# Nanobody variants against a bacterial CdiI immunity protein domain

The starting design was a 123-residue nanobody directed at a bacterial protein containing a CdiI immunity domain.

Target sequence: MKYQPKLSIIRSLLFTYSFENYDDVERELFITSKNINNNKELSELFDGLTKPDFISYEPARRKWYIDTLNHFLSTDEDFESVFHLFDTYFDDEIIDKRQFMHILLECLERYEAEIGEK

Starting nanobody: EVQLVESGGGVVQPGGSLRLSCAASGFTISSYVMYWYRQAAGIERELIAAITRRGRLYYVDSVKGRFTISRDNSENTMYLQMNSLRAEDTGLYYCARHIDGVTGDDWLPNLIWGQGTLVTVSS

Here is the predicted structure of the unmutated complex.
């Protein structure tokens, strides 16, 4: 199929949190307000700033993100390369990158299910 | 109960200084991004300064170099040191934090506010 799992698309999905993305101070401070090592707070952050982009994508692209996460989480992948040289507004260091990706996957699956319900 | 109580406002001449305090209760101040907003008559509240959970500081351009935000975690209190005050700094000053459990659909503006403290800069 034309869509292979690729770690680089995960970084593209997370680009909304990048220091280089935009200098809207209130948005940047909202990002810093969430403890990304707390699963509930991380989910709240994704709901606010990842969900709008994700639901705007074509179905094939949404599936590509979900399939990529499922694939790499089924391996020993540590996701270090996703964050290499990737400056974000997160106020915390990510303690467990695999857990971060599990929460991201759970959120994306929920958003996809919500779209499918109508 | 979460409460924020501002104090330290008053009347001051241009070029003068004031120190505002924001006493927090019902939560730990260092667990939240804390904000200072101000509101001039007839204008919407505007963000002027913030301090993040890990102590990073933000200021809008109009107050940079004149205002200093800080906090004392042992007293659970945030401060705003305002120097070189100008007439346009006149307004009601509020401290704020984000509400808990914000659903991602409406993250802005979702703040808990204090009652405000009045700062008047007049000749």
């Amino acid at each position: 199929m034309k869509y292979q799992p690729k770690l680089s698309i995960i970084r593209s999905l997370l680009f909304t949190y990048s220091f280089e993305n935009y200098d809207d101070v209130e948005r940047e401070l909202f990002i810093t307000s969430k403890n990304i090592n707390n699963n509930k707070e991380l989910s709240e952050l994704f709901d606010g700033l990842t969900k709008p982009d994700f639901i705007s994508y074509e179905p094939a692209r949404r599936k590509w993100y979900i399939d990529t996460l499922n694939h790499f989480l089924s391996t020993d992948e540590d996701f270090e390369s996703v964050f290499h040289l990737f400056d974000t507004y997160f106020d915390d260091e990510i303690i467990d990158k695999r857990q971060f990706m599990h929460i991201l996957l759970e959120c994306l699956e929920r958003y996809e299910a919500e779209i499918g319900e109508k | 109960e979460v409460q924020l109580v501002e104090s330290g406002g008053g009347v001051v001449q241009p070029g003068g200084s004031l120190r505002l305090s924001c006493a927090a209760s019902g939560f730990t101040i260092s667990s939240y991004v804390m904000y200072w907003y101000r509101q001039a008559a007839g204008i919407e509240r505007e963000l002027i300064a913030a301090i993040t959970r890990r102590g990073r500081l933000y200021y809008v351009d109009s107050v940079k170099g004149r205002f200093t935000i800080s906090r004392d975690n042992s007293e659970n209190t945030m401060y705003l040191q305002m120097n070189s005050l100008r007439a346009e700094d006149t307004g009601l000053y509020y401290c704020a934090r984000h509400i808990d459990g914000v659903t991602g659909d409406d993250w802005l503006p979702n703040l808990i506010w204090g009652q405000g403290t009045l700062v008047t800069v007049s000749s």

All structures and outcomes here were computed, not measured. Residues are numbered sequentially along each chain, rather than by an antibody scheme.

In the starting model, the nanobody sat against a helix of the target. Binder residues V33 and Y35 from CDR1, with A50 and Y58 from CDR2, surrounded the target's L29, while framework residue Y37 hydrogen-bonded to target E26. CDR2 also met an acidic loop: its T52, R53 and R54 all hydrogen-bonded to target D91, and R53 formed salt bridges with D91 and D92. From CDR3, H98 rested against target F30 and S33, and W107 covered a patch around F30 and L49.

1. The first design carried A50S in CDR2, where the alanine's methyl group lay against target L29. In predicted binding, the variant fell far short of the running best, the starting design. It could not be placed on the target with confidence, so its contacts were unknown. A likely reason is that serine brought a hydroxyl up to a leucine, which offers no hydrogen bond to repay the loss of water.

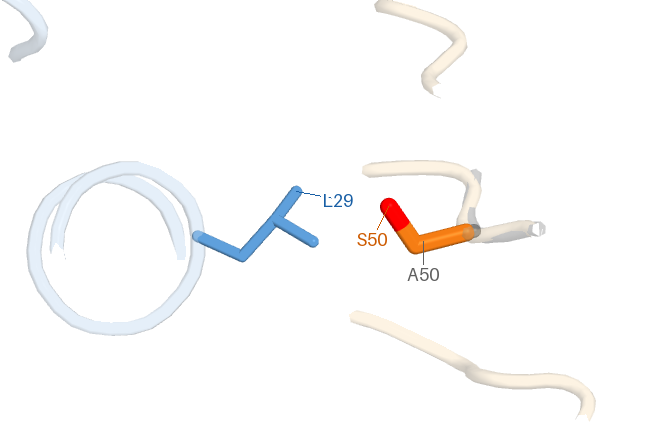
A50S beside target L29, with the variant laid onto the earlier design's pose, the old side chain in gray, the new one in orange and the target residue in blue. In every panel, a dashed line is a polar contact in that particular model; the text follows the consensus of the predictions, so the two can differ.

2. R56N changed a CDR2 arginine that only grazed target T32, Y89 and D91. The running best was predicted to remain the better binder. No reliable pose emerged for the variant. Asparagine is shorter and neutral, so the edit may have removed an attraction to the acidic loop, which a charged side chain can supply without tight packing.

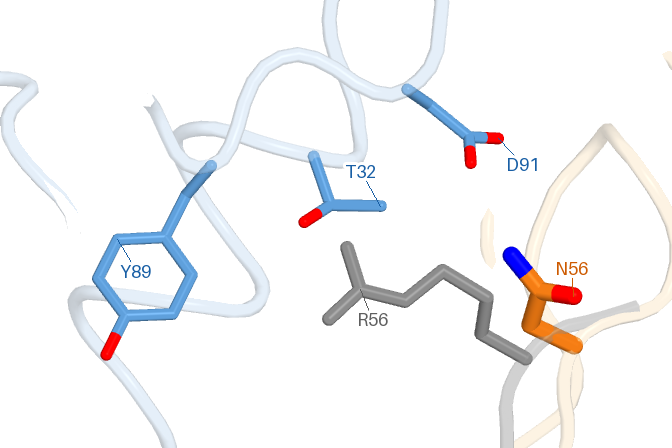
R56N with target T32, Y89 and D91.

3. W107G removed the CDR3 side chain that spanned target E26, R27, F30, G48 and L49. The edit was expected to weaken the complex greatly, and the model gave no trustworthy arrangement of the two proteins. Glycine probably left this partly hydrophobic patch uncovered and made the loop more flexible.

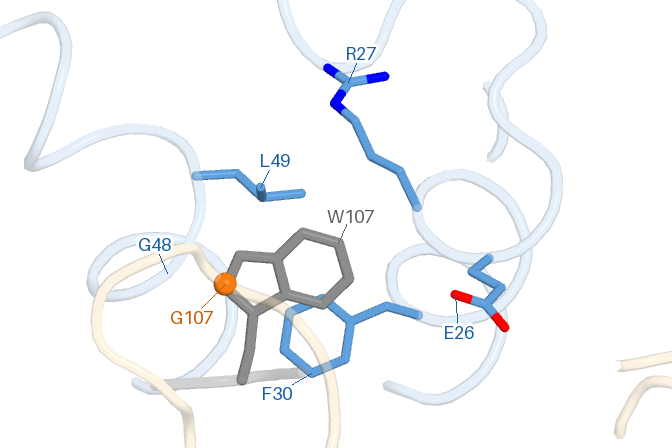
W107G laid onto the earlier design's pose, with target E26, R27, F30, G48 and L49.

4. T52I replaced a CDR2 threonine that touched target T32 and hydrogen-bonded to D91. The variant's modelled binding underperformed the running best by a wide margin, and its placement was uncertain. Isoleucine is branched like threonine but is larger and has no hydroxyl. It presumably gave up the hydrogen bond and pushed hydrocarbon toward a charged carboxylate.

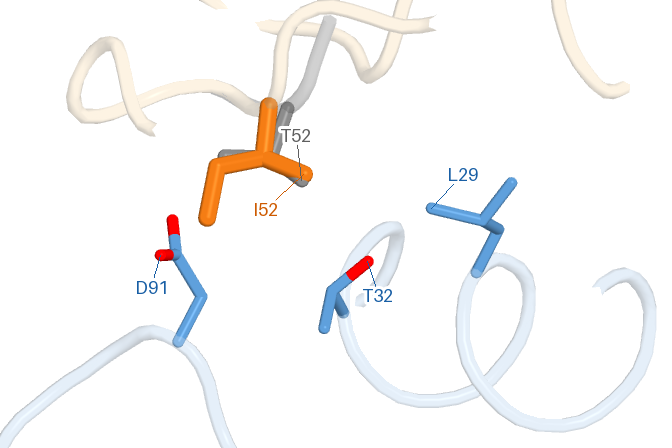
T52I with target L29, T32 and D91.

5. G101N added a side chain to a CDR3 glycine that made only glancing contact with target E44. With this edit, the prediction left the running best far ahead. There was no dependable pose, so contacts could not explain the loss. One possibility is that the loop needed a backbone shape or a tight clearance that suited glycine.

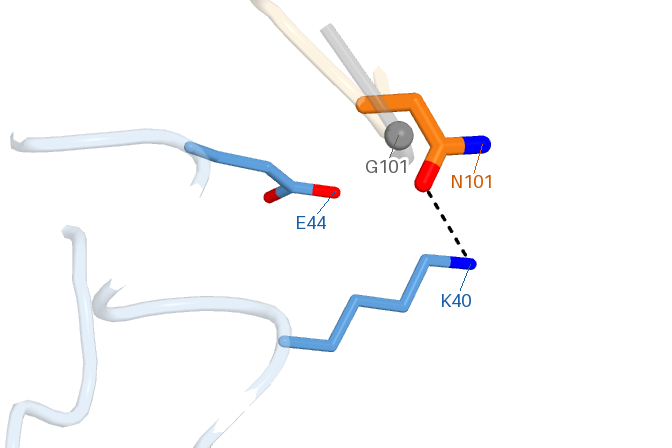
G101N with target K40 and E44.

6. R54Y exchanged a CDR2 arginine that leaned on target D91 and hydrogen-bonded to it through the backbone. The computed effect was a much weaker complex, with no well-defined binding position. Tyrosine could in principle make the same backbone bond, so the loss more likely came from removing a positive charge near D91 and D92, or from a poor fit of the rigid ring.

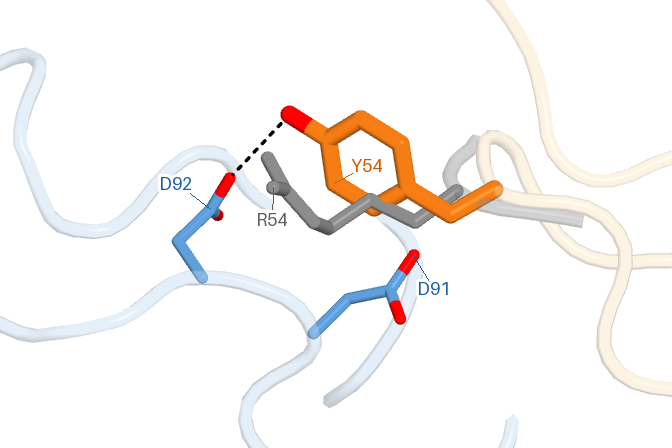
R54Y with target D91 and D92.

7. G104Y put an aromatic ring on a CDR3 glycine that had just brushed target D47 and G48. The variant's predicted binding roughly paralleled the running best, and the edit was not kept. Y104 settled against target R27, F30, G48 and L49, while binder W107 lost R27, G48 and L49 and picked up L29. The tyrosine seemed mostly to take over surface that the tryptophan had already covered, for little net gain.

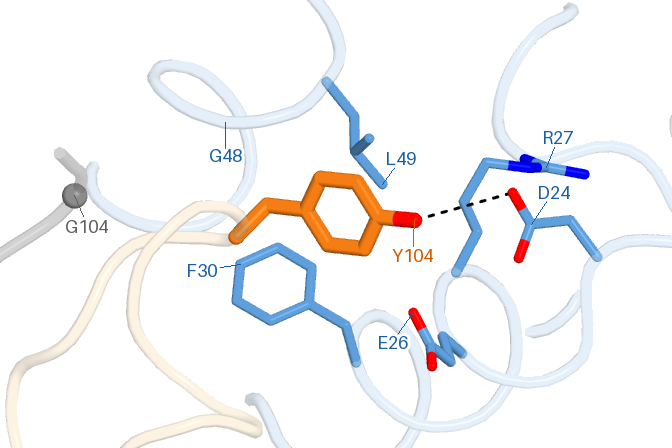
G104Y with target D24, E26, R27, F30, G48 and L49, the old binder laid onto the new pose.

8. W107L put leucine in place of the CDR3 tryptophan lying across target E26, R27, F30, G48 and L49. The running best was outperformed by a large margin in the prediction, and this design took its place. L107 rested against target E26 and made a backbone hydrogen bond to it. Elsewhere in the loop, binder T103 gained contact with target D47, and binder D105 with target F30 and L49. The smaller side chain may have let the rest of CDR3 settle onto the target while retaining some packing and backbone restraint, which glycine could not provide.

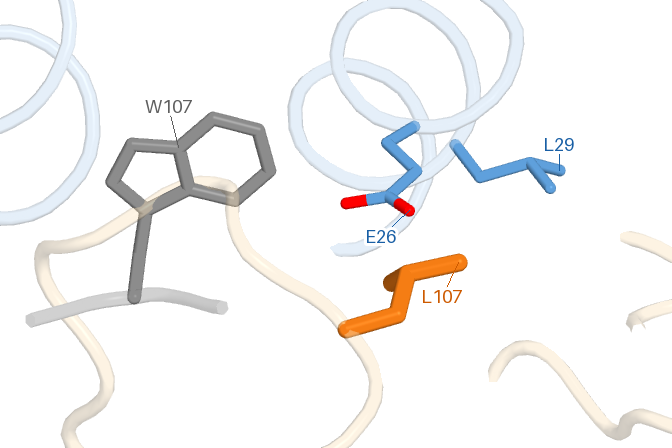
W107L with target E26 and L29, the old binder laid onto the new pose.

9. A50L, made with W107L in place, enlarged the CDR2 alanine that touched target L29. The edit was expected to weaken the complex severely, and no credible pose was found. Leucine is nonpolar like alanine, so crowding was the likely problem. Together with the serine result, this suggested a site that needed a side chain both small and nonpolar.

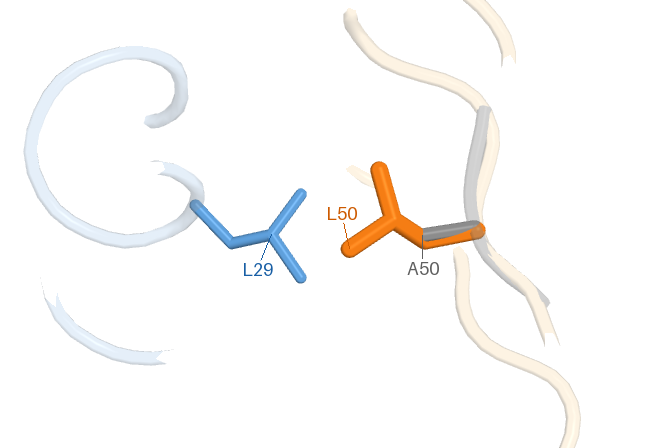
A50L beside target L29, with the variant laid onto the earlier design's pose.

10. D105Y replaced the CDR3 aspartate that now lay against target F30 and L49. The variant's predicted binding outperformed the running best, and D105Y was carried forward alongside W107L. Y105 kept both contacts and also reached target E26 and R27, although binder L107 lost its backbone hydrogen bond to E26. An aromatic ring probably suited the phenylalanine and leucine better than a carboxylate, which is costly to bury. Shedding a negative charge near an acidic surface may also have helped.

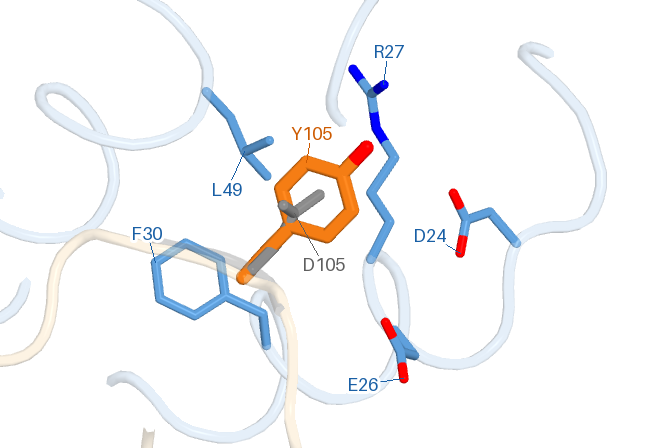
D105Y with target D24, E26, R27, F30 and L49.

11. T103G stripped the side chain from a CDR3 threonine nestled against target E44 and D47. The running best was computed to be much the better binder. G103 formed a backbone-to-backbone hydrogen bond with target G48 but lost the packing against both acidic residues. The new bond apparently could not make up for the missing side chain or the added flexibility.

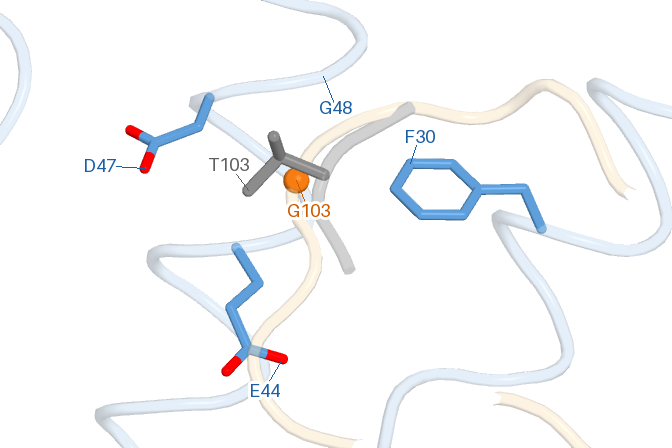
T103G with target F30, E44, D47 and G48.

12. T103D swapped the same threonine, beside target E44 and D47, for a residue of similar size. The edit was predicted to weaken the complex sharply. D103 still touched both residues and made the backbone hydrogen bond with target G48, but its negative charge sat close to that of D47. Repulsion was the most plausible cost, since the packing contacts survived.

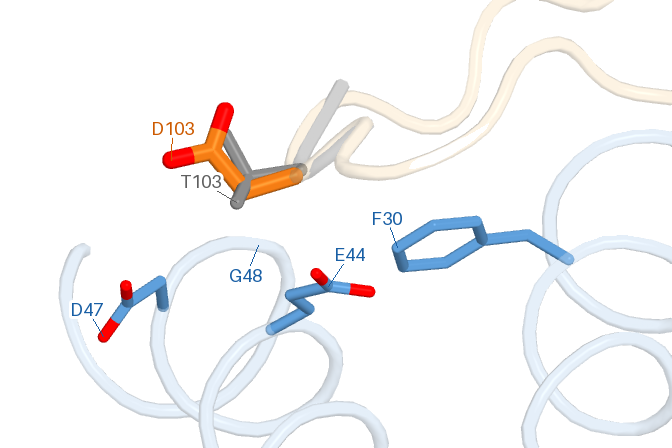
T103D with target F30, E44, D47 and G48.

13. Y35I changed a CDR1 tyrosine that contacted target L29. In modelled binding, the variant ran about level with the running best, which stayed as it was. I35 also lay against L29. Elsewhere, binder R53 gained contact with target S33, binder Y58 reached target E28, and binder L107 recovered its backbone hydrogen bond to target E26, all without a clear benefit. Position 35 appeared to need mainly a nonpolar surface, which either residue could supply.

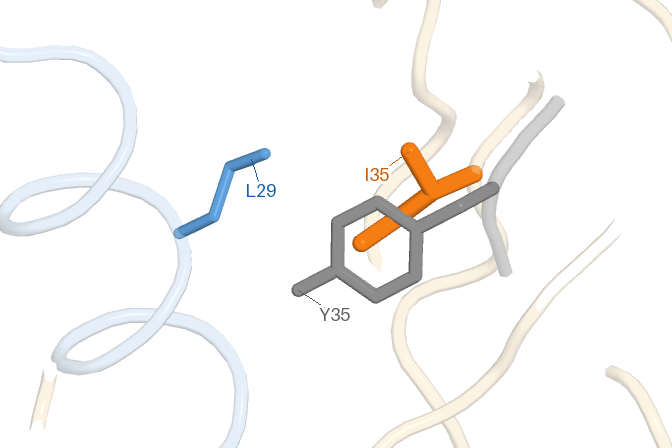
Y35I beside target L29.

14. T103P introduced proline at the CDR3 threonine that touched target E44 and D47. The prediction strongly favored the running best. P103 kept the D47 contact and made the backbone hydrogen bond with target G48, but lost E44, and its ring may have constrained the loop unfavorably. All three replacements made that G48 bond and all fared far worse, suggesting that threonine's compact, uncharged, polar side chain mattered more.

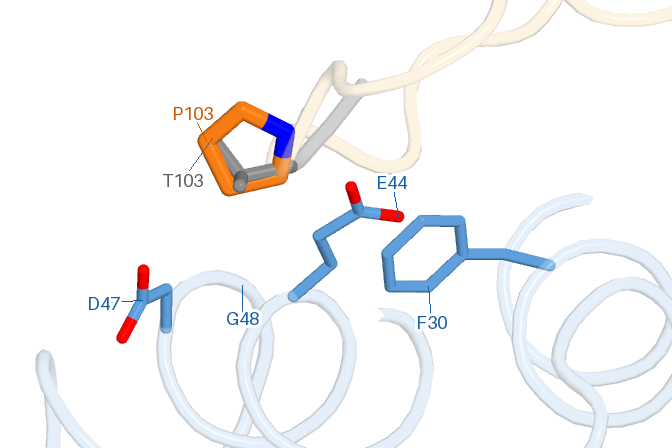
T103P with target F30, E44, D47 and G48.

15. G104W placed tryptophan at a CDR3 glycine that, in the running best, only skimmed target F30. The edit was expected to weaken the complex and was not kept. Despite its size, W104 also made only marginal contact with F30, while binder L107 regained its backbone hydrogen bond to target E26. Tyrosine at 104 had earlier reached the F30 and L49 patch, but binder Y105 now occupied it, perhaps leaving another ring nowhere useful to sit. Both the residue and the surrounding loop differed between those designs, so this reading is tentative.

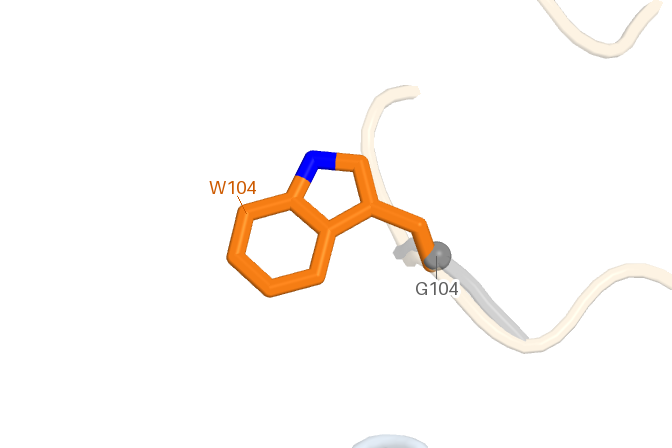
G104W, with no target residue close enough to be drawn.

The best design overall was design 10, which combined W107L and D105Y. It was predicted to bind far better than the start, and its modelled interface was moderately confident.

Final nanobody: EVQLVESGGGVVQPGGSLRLSCAASGFTISSYVMYWYRQAAGIERELIAAITRRGRLYYVDSVKGRFTISRDNSENTMYLQMNSLRAEDTGLYYCARHIDGVTGYDLLPNLIWGQGTLVTVSS

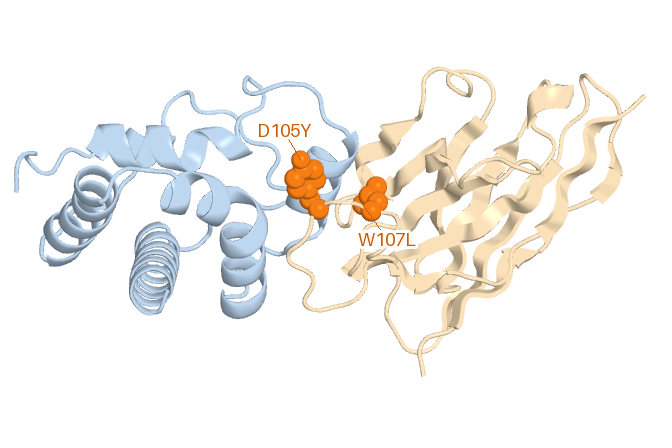
The whole final complex, with the target in pale blue, the binder in pale orange and the side chains changed by W107L and D105Y as orange spheres.

Taken together, the predictions favored a binder that engaged three parts of this target. The first was the helix carrying target L29, which binder Y35, A50 and Y58 enclosed. Position 50 did best small and nonpolar, with both a hydroxyl and extra bulk strongly disfavored, whereas position 35 accepted either tyrosine or isoleucine.

The second was the acidic loop around target D91 and D92, where the predictions favored hydrogen-bond donors and positive charge in CDR2. That meant threonine at 52 and arginines at 54 and 56. In the final model, R56 formed a salt bridge with D91 and hydrogen-bonded to the backbone of target Y89 and F90. Binder R53 paired with both aspartates, though it was never varied.

The third was the surface beneath CDR3. Here the predictions favored tyrosine at 105 over target F30 and L49, a medium-sized leucine at 107 beside target E26, and threonine at 103 against target E44 and D47. Glycine was worth keeping at 101 and 104. The changes to avoid in this loop were stripping the side chain from 103 or 107, putting proline or a negative charge at 103, and adding a bulky ring at 104 once its neighbor already covered the hydrophobic patch.